Researcher: The target is a DUF952 domain-containing protein from a Chloroflexota bacterium: MADITYHGVPQPYWNALAPAEPYVPPDFEREGFIHCTDGSEAISIILTQYHKEDAGEWLVLSIDKSRIAAPVKYEDPAGIFPHVYGPLNRDAIVDVKPIGRASDGTFLLPG

The starting nanobody is: QVQLQESGGGLVQPGGSLRLSCAASGTSGQLVLLGWYRQAPGKERELVASIIYRGRTKYAESVEGRFTISRDNVKNTLYLQMNSLKPEDTAMYYCRDEYKRSWGQGTQVTVSS

Structure prediction before any mutation:
Amino acid sequence: MADITYHGVPQPYWNALAPAEPYVPPDFEREGFIHCTDGSEAISIILTQYHKEDAGEWLVLSIDKSRIAAPVKYEDPAGIFPHVYGPLNRDAIVDVKPIGRASDGTFLLPG
Amino acid sequence: QVQLQESGGGLVQPGGSLRLSCAASGTSGQLVLLGWYRQAPGKERELVASIIYRGRTKYAESVEGRFTISRDNVKNTLYLQMNSLKPEDTAMYYCRDEYKRSWGQGTQVTVSS
């Protein structure tokens, strides 16, 4: 079974990227790594926590950790926030899905 | 921006108790993973306890059974109940948002007779 982590991205940003280029999120230059979250429920809570006020549609990337080329480090005490220290190779992204939102901007939990 | 503010530190005798609070602001919901850390003079900052949004906790061996981490999702506040305090618990205590790796300013706990 694939070992999946999740990353949220605004849909307009994702759609503007060249699909052959490794993925970097909007804040990559500032932070130096890509934020990922283990758990489909946890990614919804993270997006609400930090992006509830950001209008528009968002996508959640499902990322196979075994396929990530850049270094991956868990730096949190619960082992749920892997950090990807480099651009993300596209073949590590195994699914891209929109995430639902409530009228108040809350990102919905899966299922 | 999530902002963290610790409170509840102070001077206490060995065997006493304190309850630390960490108020989170600048967020629209509960934080996924929060932790309490401490730093004694001349030592590195160390994890004391952590709690995830579903309530699973982790404790340093030196505090297990004496300290209890908890959260109030309505008030968006993290707590550390410290019982049976010992002089070696003397440190600056910090809360941390583990996703953004951001720190509060700290609150001093001093355990002294």

Numbering runs sequentially along each chain. Where is the site?

Modeller: It spans the target's helical Glu41 to Tyr50 stretch and loops bearing His35 and Glu75 to His83. All structures and binding effects here are computed, not measured.

Researcher: The first trial is p.Val32Tyr/p.Glu98Val. Binder Val32 sits against target Ile45, Ile46 and Phe81, and Glu98 against target Pro77. Is the predicted binder stronger or weaker?

Modeller: Much weaker, with no reliable pose. Tyrosine may crowd valine's hydrophobic niche, though either substitution could be responsible.

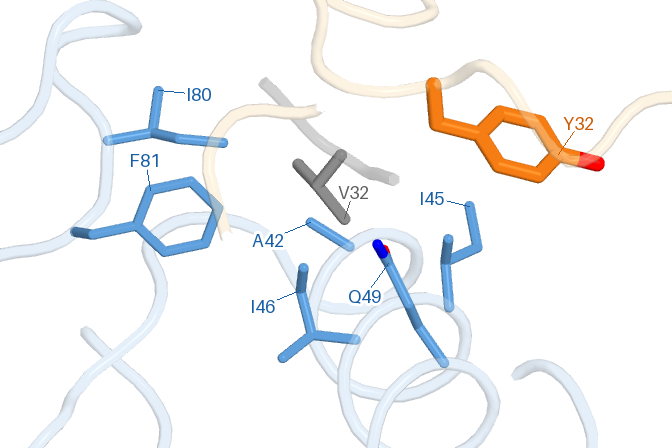
Binder p.Val32Tyr near target Ile45, Ile46 and Phe81, with the old side chain gray, the new orange and the target blue. Only one of the repeated predictions is pictured each time, with dashes for its possible hydrogen bonds; the description keeps to bonds found in a majority of the models.

Researcher: In CDR2, Ile52 and Arg56 graze target Ala78 and Ile80. Would you keep p.Ile52Thr/p.Arg56Ser or drop it?

Modeller: Either way; predicted binding hardly shifts, so the parent stays. Thr52 brushes Ala78 and Ser56 has no lasting contact, suggesting peripheral positions.

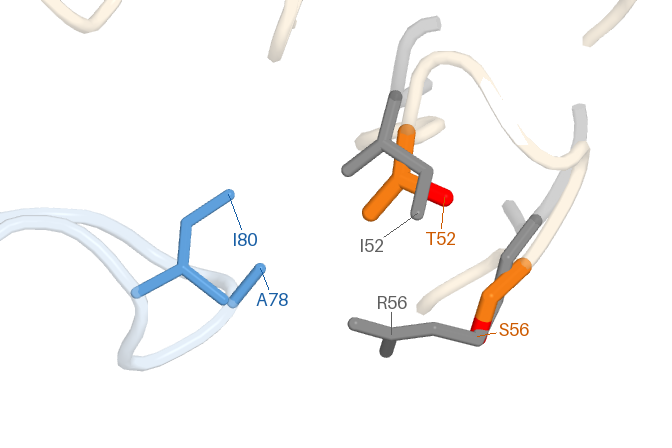
Binder p.Ile52Thr/p.Arg56Ser near target Ala78 and Ile80.

Researcher: In CDR3, Arg96 has no steady partner, while Arg101 meets target Phe33 and His83 and salt-bridges Glu75. Does p.Arg96Tyr/p.Arg101Ser weaken the modelled interaction?

Modeller: Yes, greatly, leaving no dependable pose. Serine lacks the reach and charge for that bridge, but Tyr96 may also contribute.

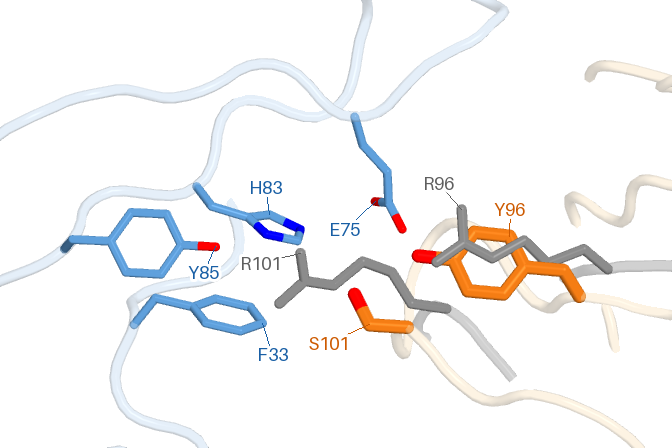
Binder p.Arg96Tyr/p.Arg101Ser near target Phe33, Glu75 and His83.

Researcher: Binder Tyr53 lies on target Glu41, Ala42 and Ile45. Predict the consequence of p.Tyr53Asp for engagement.

Modeller: Probably far weaker engagement; no convincing pose emerges. Aspartate removes the ring and brings negative charge near Glu41, both plausibly costly.

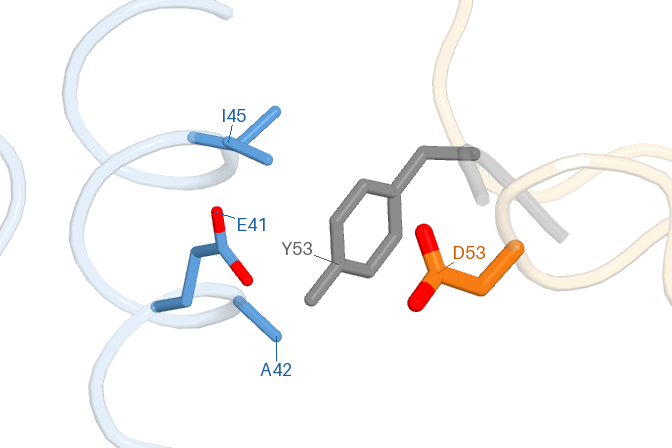
Binder p.Tyr53Asp, overlaid on the parent's pose, near target Glu41, Ala42 and Ile45.

Researcher: Binder Ser50 touches target Pro77, and Tyr99 nestles among target His35, Ile46, Tyr50 and Phe81. Does p.Ser50Pro/p.Tyr99Leu hurt predicted binding?

Modeller: Yes. The nanobody docks differently, with Pro50 on target Gln49 and Tyr50, and Leu99 skimming Glu41, Ala42 and Ile45. A lost aromatic anchor or a proline-distorted strand could explain it.

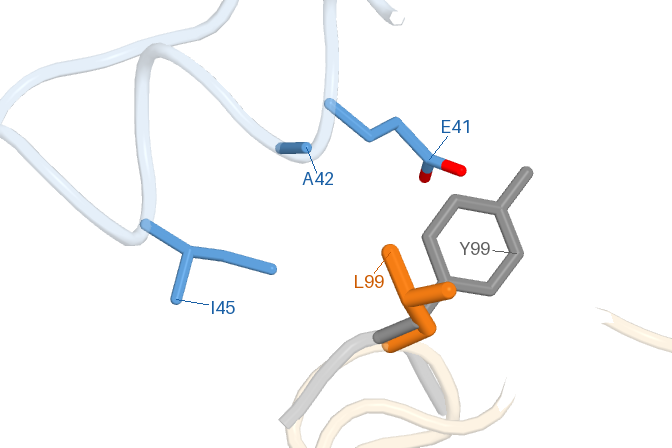
Binder p.Tyr99Leu near target Glu41, Ala42 and Ile45, with the parent laid onto the variant's pose.

Researcher: Binder Leu31 rests on target Gln49, while Arg56 is marginal. How does p.Leu31Val/p.Arg56Met look?

Modeller: Poor; predicted binding deteriorates. Val31 keeps Gln49 and Met56 has no stable partner. Binder Arg101 gains a hydrogen bond to target Tyr85, while binder Leu33 leaves target Ile80. The cause is unclear.

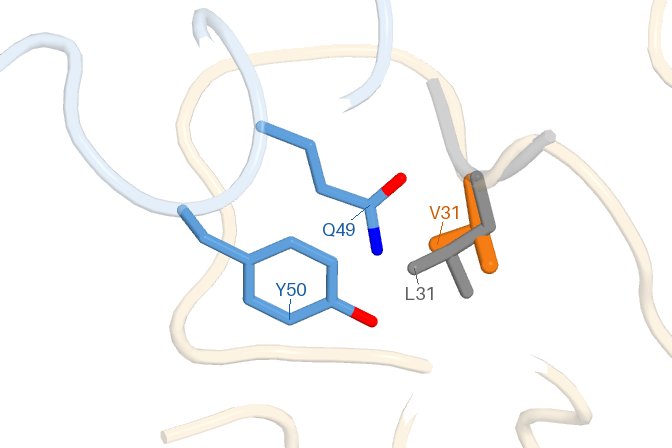
Binder p.Leu31Val near target Gln49 and Tyr50.

Researcher: Binder Gln30 touches target Ile45, and Ile52 grazes target Ala78 and Ile80. With p.Gln30Met/p.Ile52Thr, is the predicted binder stronger or weaker?

Modeller: Stronger, and this becomes the parent. Met30 stays on Ile45 and Thr52 brushes Ala78, though binder Ser28 loosens from target Lys52. Methionine may suit the greasy isoleucine better, but its effect isn't isolated.

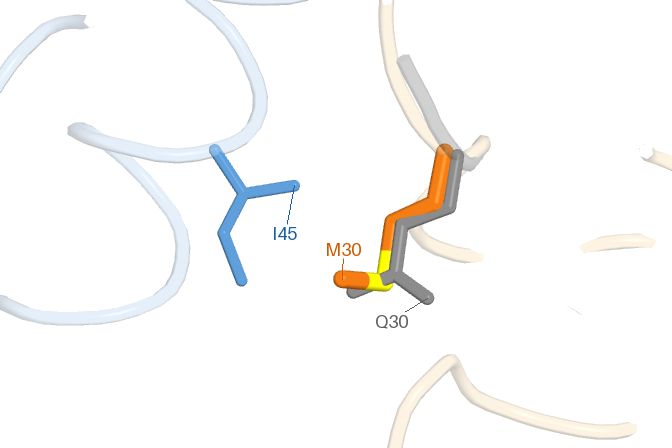
Binder p.Gln30Met beside target Ile45.

Researcher: Binder Tyr99 occupies its aromatic pocket, and Arg101 pairs with target Glu75. Keep p.Tyr99Arg/p.Arg101Gln or drop it?

Modeller: Drop it; predicted binding suffers. Arg99 retains the pocket contacts and hydrogen-bonds to target His35, but Gln101 scarcely reaches its partners. The missing salt bridge or charge in the pocket may be responsible.

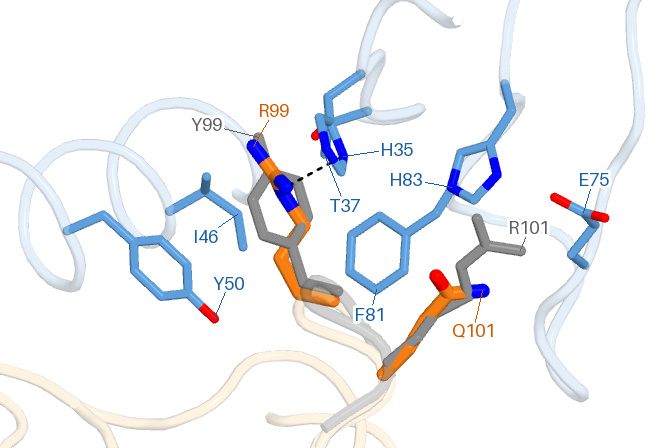
Binder p.Tyr99Arg/p.Arg101Gln near target His35, Tyr50, Glu75 and His83.

Researcher: Binder Ser28 grazes target Lys52, and Tyr99 fills the pocket. Does p.Ser28Arg/p.Tyr99Val weaken the modelled interaction?

Modeller: Yes, severely, without a trustworthy pose. Valine may underfill the pocket, and arginine could repel Lys52.

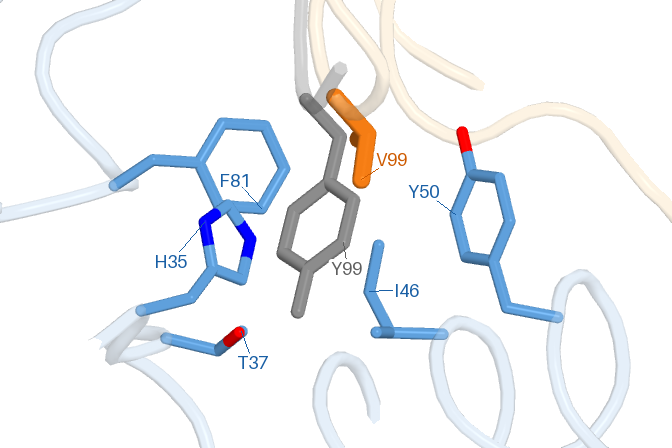
Binder p.Tyr99Val near target His35, Ile46, Tyr50 and Phe81.

Researcher: Binder Asp97 hydrogen-bonds to target Tyr50. What do you predict for p.Asp97Phe?

Modeller: Probably weaker engagement. Phe97 lies against target Gln49 and Tyr50, and binder Arg101 slips off target Phe33 and His83. Packing apparently cannot replace the hydrogen bond.

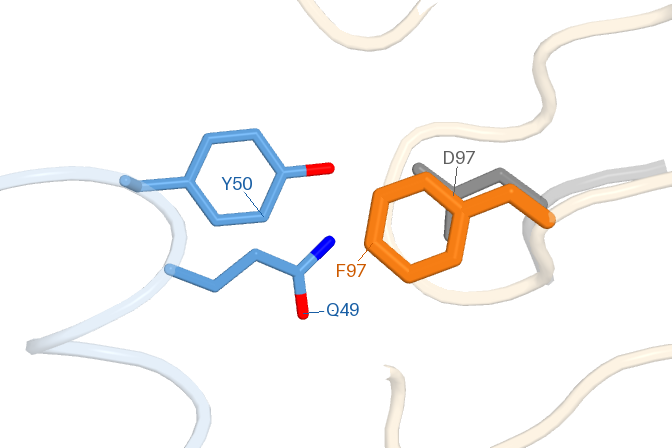
Binder p.Asp97Phe near target Gln49 and Tyr50.

Researcher: Binder Arg54 salt-bridges target Glu41, and Asp97 bonds to target Tyr50. Does p.Arg54Ile/p.Asp97Glu hurt predicted binding?

Modeller: No, it helps greatly, giving a new parent. Ile54 has no steady contact, Glu97 keeps the hydrogen bond, and binder Glu98 gains target Phe81. The longer acid may seat CDR3 better, although both substitutions could contribute.

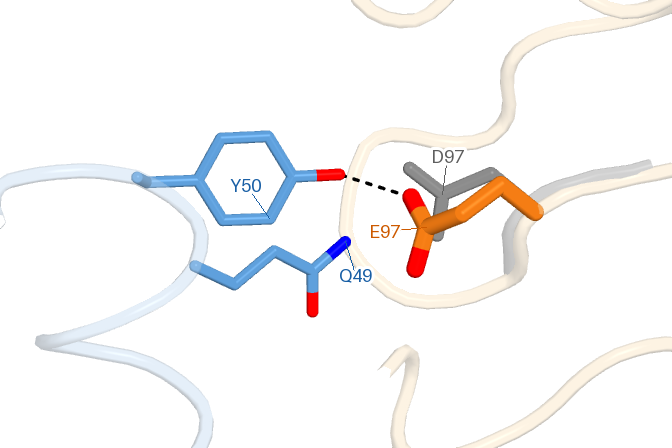
Binder p.Asp97Glu near target Gln49 and Tyr50.

Researcher: Binder Arg56 now has no lasting contact, and Tyr99 remains in its pocket. How does p.Arg56Tyr/p.Tyr99Val look?

Modeller: Very poor for predicted binding. Tyr56 finds no partner. Val99 keeps target Ile46, Tyr50 and Phe81 but misses His35, and binder Val2 leaves Tyr50. Valine again seems too short, though it isn't changed alone.

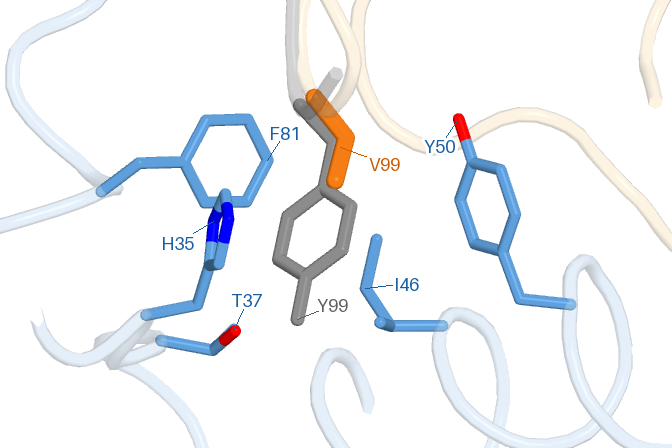
Binder p.Tyr99Val near target His35, Ile46, Tyr50 and Phe81.

Researcher: Binder Glu97 hydrogen-bonds to target Tyr50. Would p.Glu97Met make the predicted binder stronger or weaker?

Modeller: Much weaker. Met97 touches target Gln49 instead, and a new bond from binder Lys100's backbone to Tyr50 doesn't compensate. Length without the carboxylate appears insufficient.

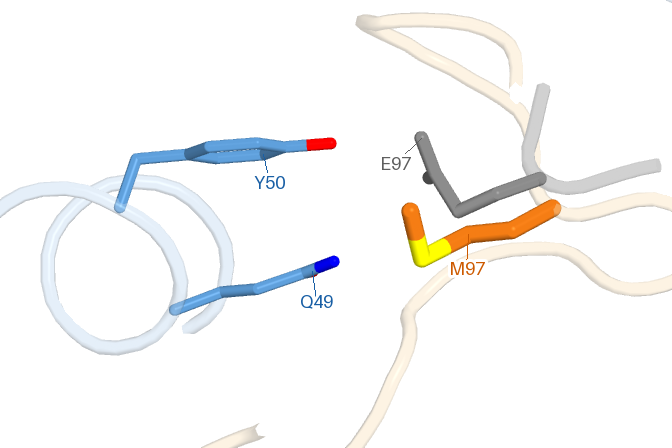
Binder p.Glu97Met near target Gln49 and Tyr50.

Researcher: Binder Ser28 now rests on target Lys52, and Tyr99 in its pocket. Keep p.Ser28Glu/p.Tyr99Val or drop it?

Modeller: Drop it; predicted binding falls sharply, with no credible pose. Val99 has now accompanied different substitutions with similar losses, making it the likelier cause.

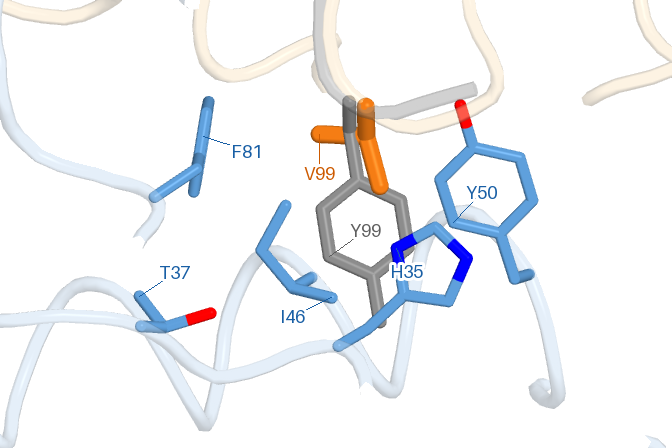
Binder p.Tyr99Val near target His35, Ile46, Tyr50 and Phe81.

Researcher: Does p.Ser28Asn, at that same contact with target Lys52, weaken the modelled interaction?

Modeller: No, it tightens, and this becomes the parent. Asn28 contacts target Thr48, Gln49 and Lys52 and hydrogen-bonds to Gln49 and Glu53, while binder Gly26's backbone also bonds to Gln49. An amide, both donor and acceptor, likely suits this polar helix end.

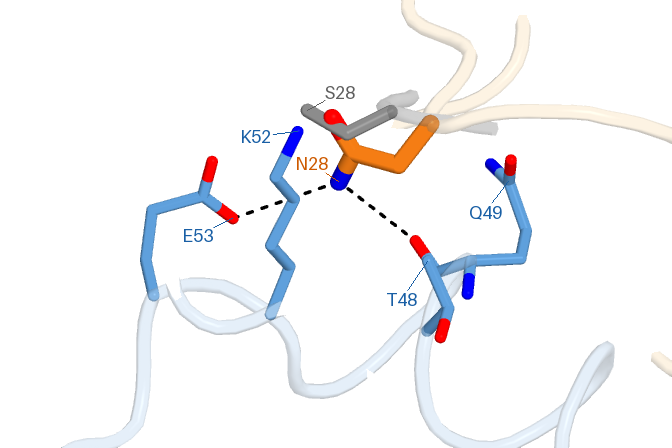
Binder p.Ser28Asn near target Thr48, Gln49, Lys52 and Glu53.

Researcher: Binder Leu31 touches target Gln49, and Leu33 covers target Asp76, Pro77, Ala78, Ile80 and Phe81. What do you predict for p.Leu31Tyr/p.Leu33Phe?

Modeller: Probably much weaker engagement. Tyr31 keeps Gln49, but Phe33 trades Asp76 through Ala78 for the target helix, and binder Gly26 loses its bond. The added bulk may displace CDR1.

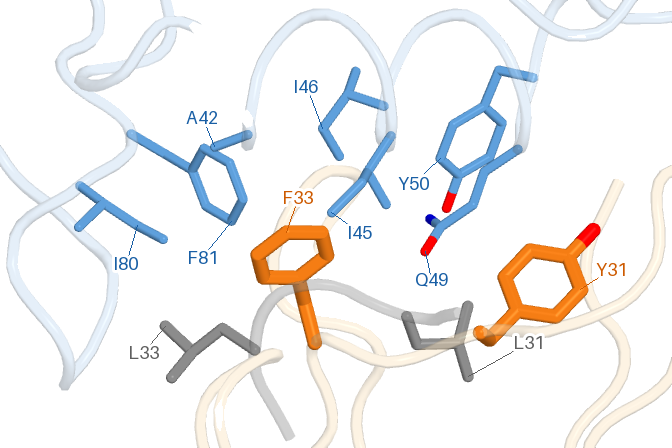
Binder p.Leu31Tyr/p.Leu33Phe near target Ile45, Gln49, Ile80 and Phe81.

Researcher: Binder Asn28 bonds to target Gln49 and Glu53, and Glu97 to target Tyr50. Does p.Asn28Ser/p.Glu97Asp hurt predicted binding?

Modeller: Yes, badly. Ser28 retains only target Lys52, while Asp97 still bonds to Tyr50. The loss outweighs Asn28's earlier gain, suggesting that glutamate's length matters too.

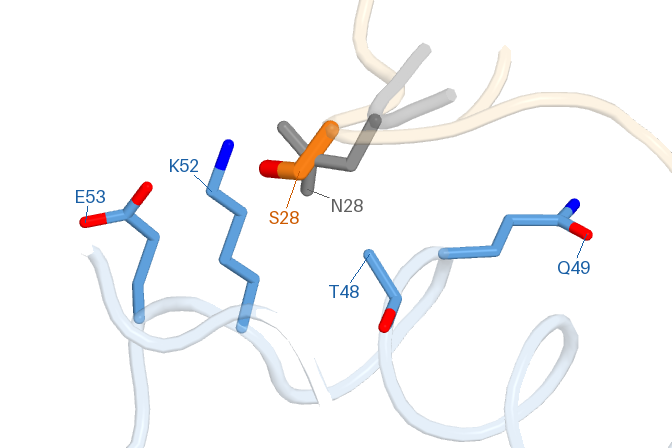
Binder p.Asn28Ser near target Thr48, Gln49, Lys52 and Glu53.

Researcher: Binder Met30 lies on target Ile45, and Tyr99 in its pocket. How does p.Met30Tyr/p.Tyr99Arg look?

Modeller: Very poor; predicted binding deteriorates and the pose is uncertain. Tyr30 may be too bulky, or Arg99 ill-suited to the pocket.

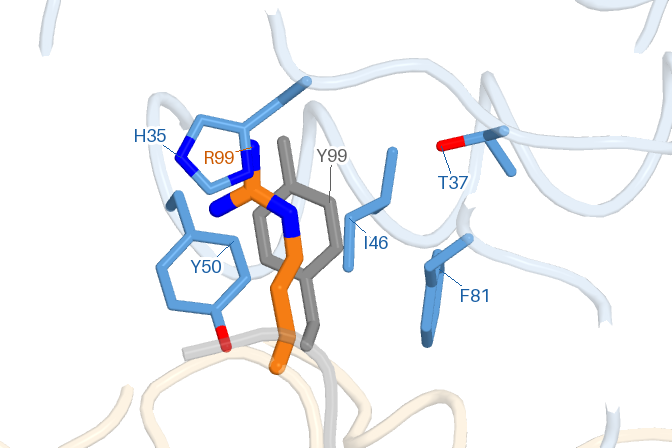
Binder p.Tyr99Arg near target His35, Ile46, Tyr50 and Phe81.

Researcher: Which design is best overall?

Modeller: The one carrying p.Ser28Asn/p.Gln30Met/p.Ile52Thr/p.Arg54Ile/p.Asp97Glu, predicted to bind far better than the start, with a confident interface: QVQLQESGGGLVQPGGSLRLSCAASGTNGMLVLLGWYRQAPGKERELVASITYIGRTKYAESVEGRFTISRDNVKNTLYLQMNSLKPEDTAMYYCREEYKRSWGQGTQVTVSS

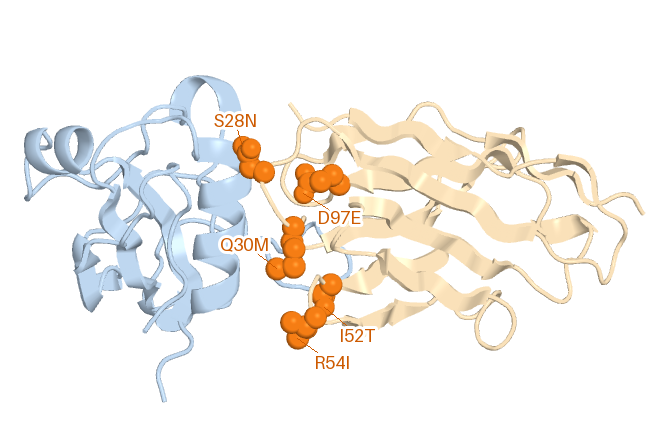
The final complex, with the target pale blue, the binder pale orange and substituted side chains as orange spheres.

Researcher: What does this target want from a binder?

Modeller: The predictions favor hydrophobic side chains of moderate size in CDR1: Met30, Val32 and Leu33 over the target's Ile45, Ile46, Phe81 and Pro77 loop. They favor binder Tyr53 on the helix and Tyr99 in the pocket beside target His35. Polar partners complete the interface: binder Asn28 for target Gln49 and Glu53, Glu97 for target Tyr50, and Arg101 for target Glu75. Binder positions 52 and 56 look peripheral, and Arg54's salt bridge seems dispensable.

Avoid aspartate at 53 and nonpolar residues at 97. Replacing Tyr99 or Arg101, or adding aromatics at 30 through 33, also looks unfavorable, though that evidence comes only from paired substitutions.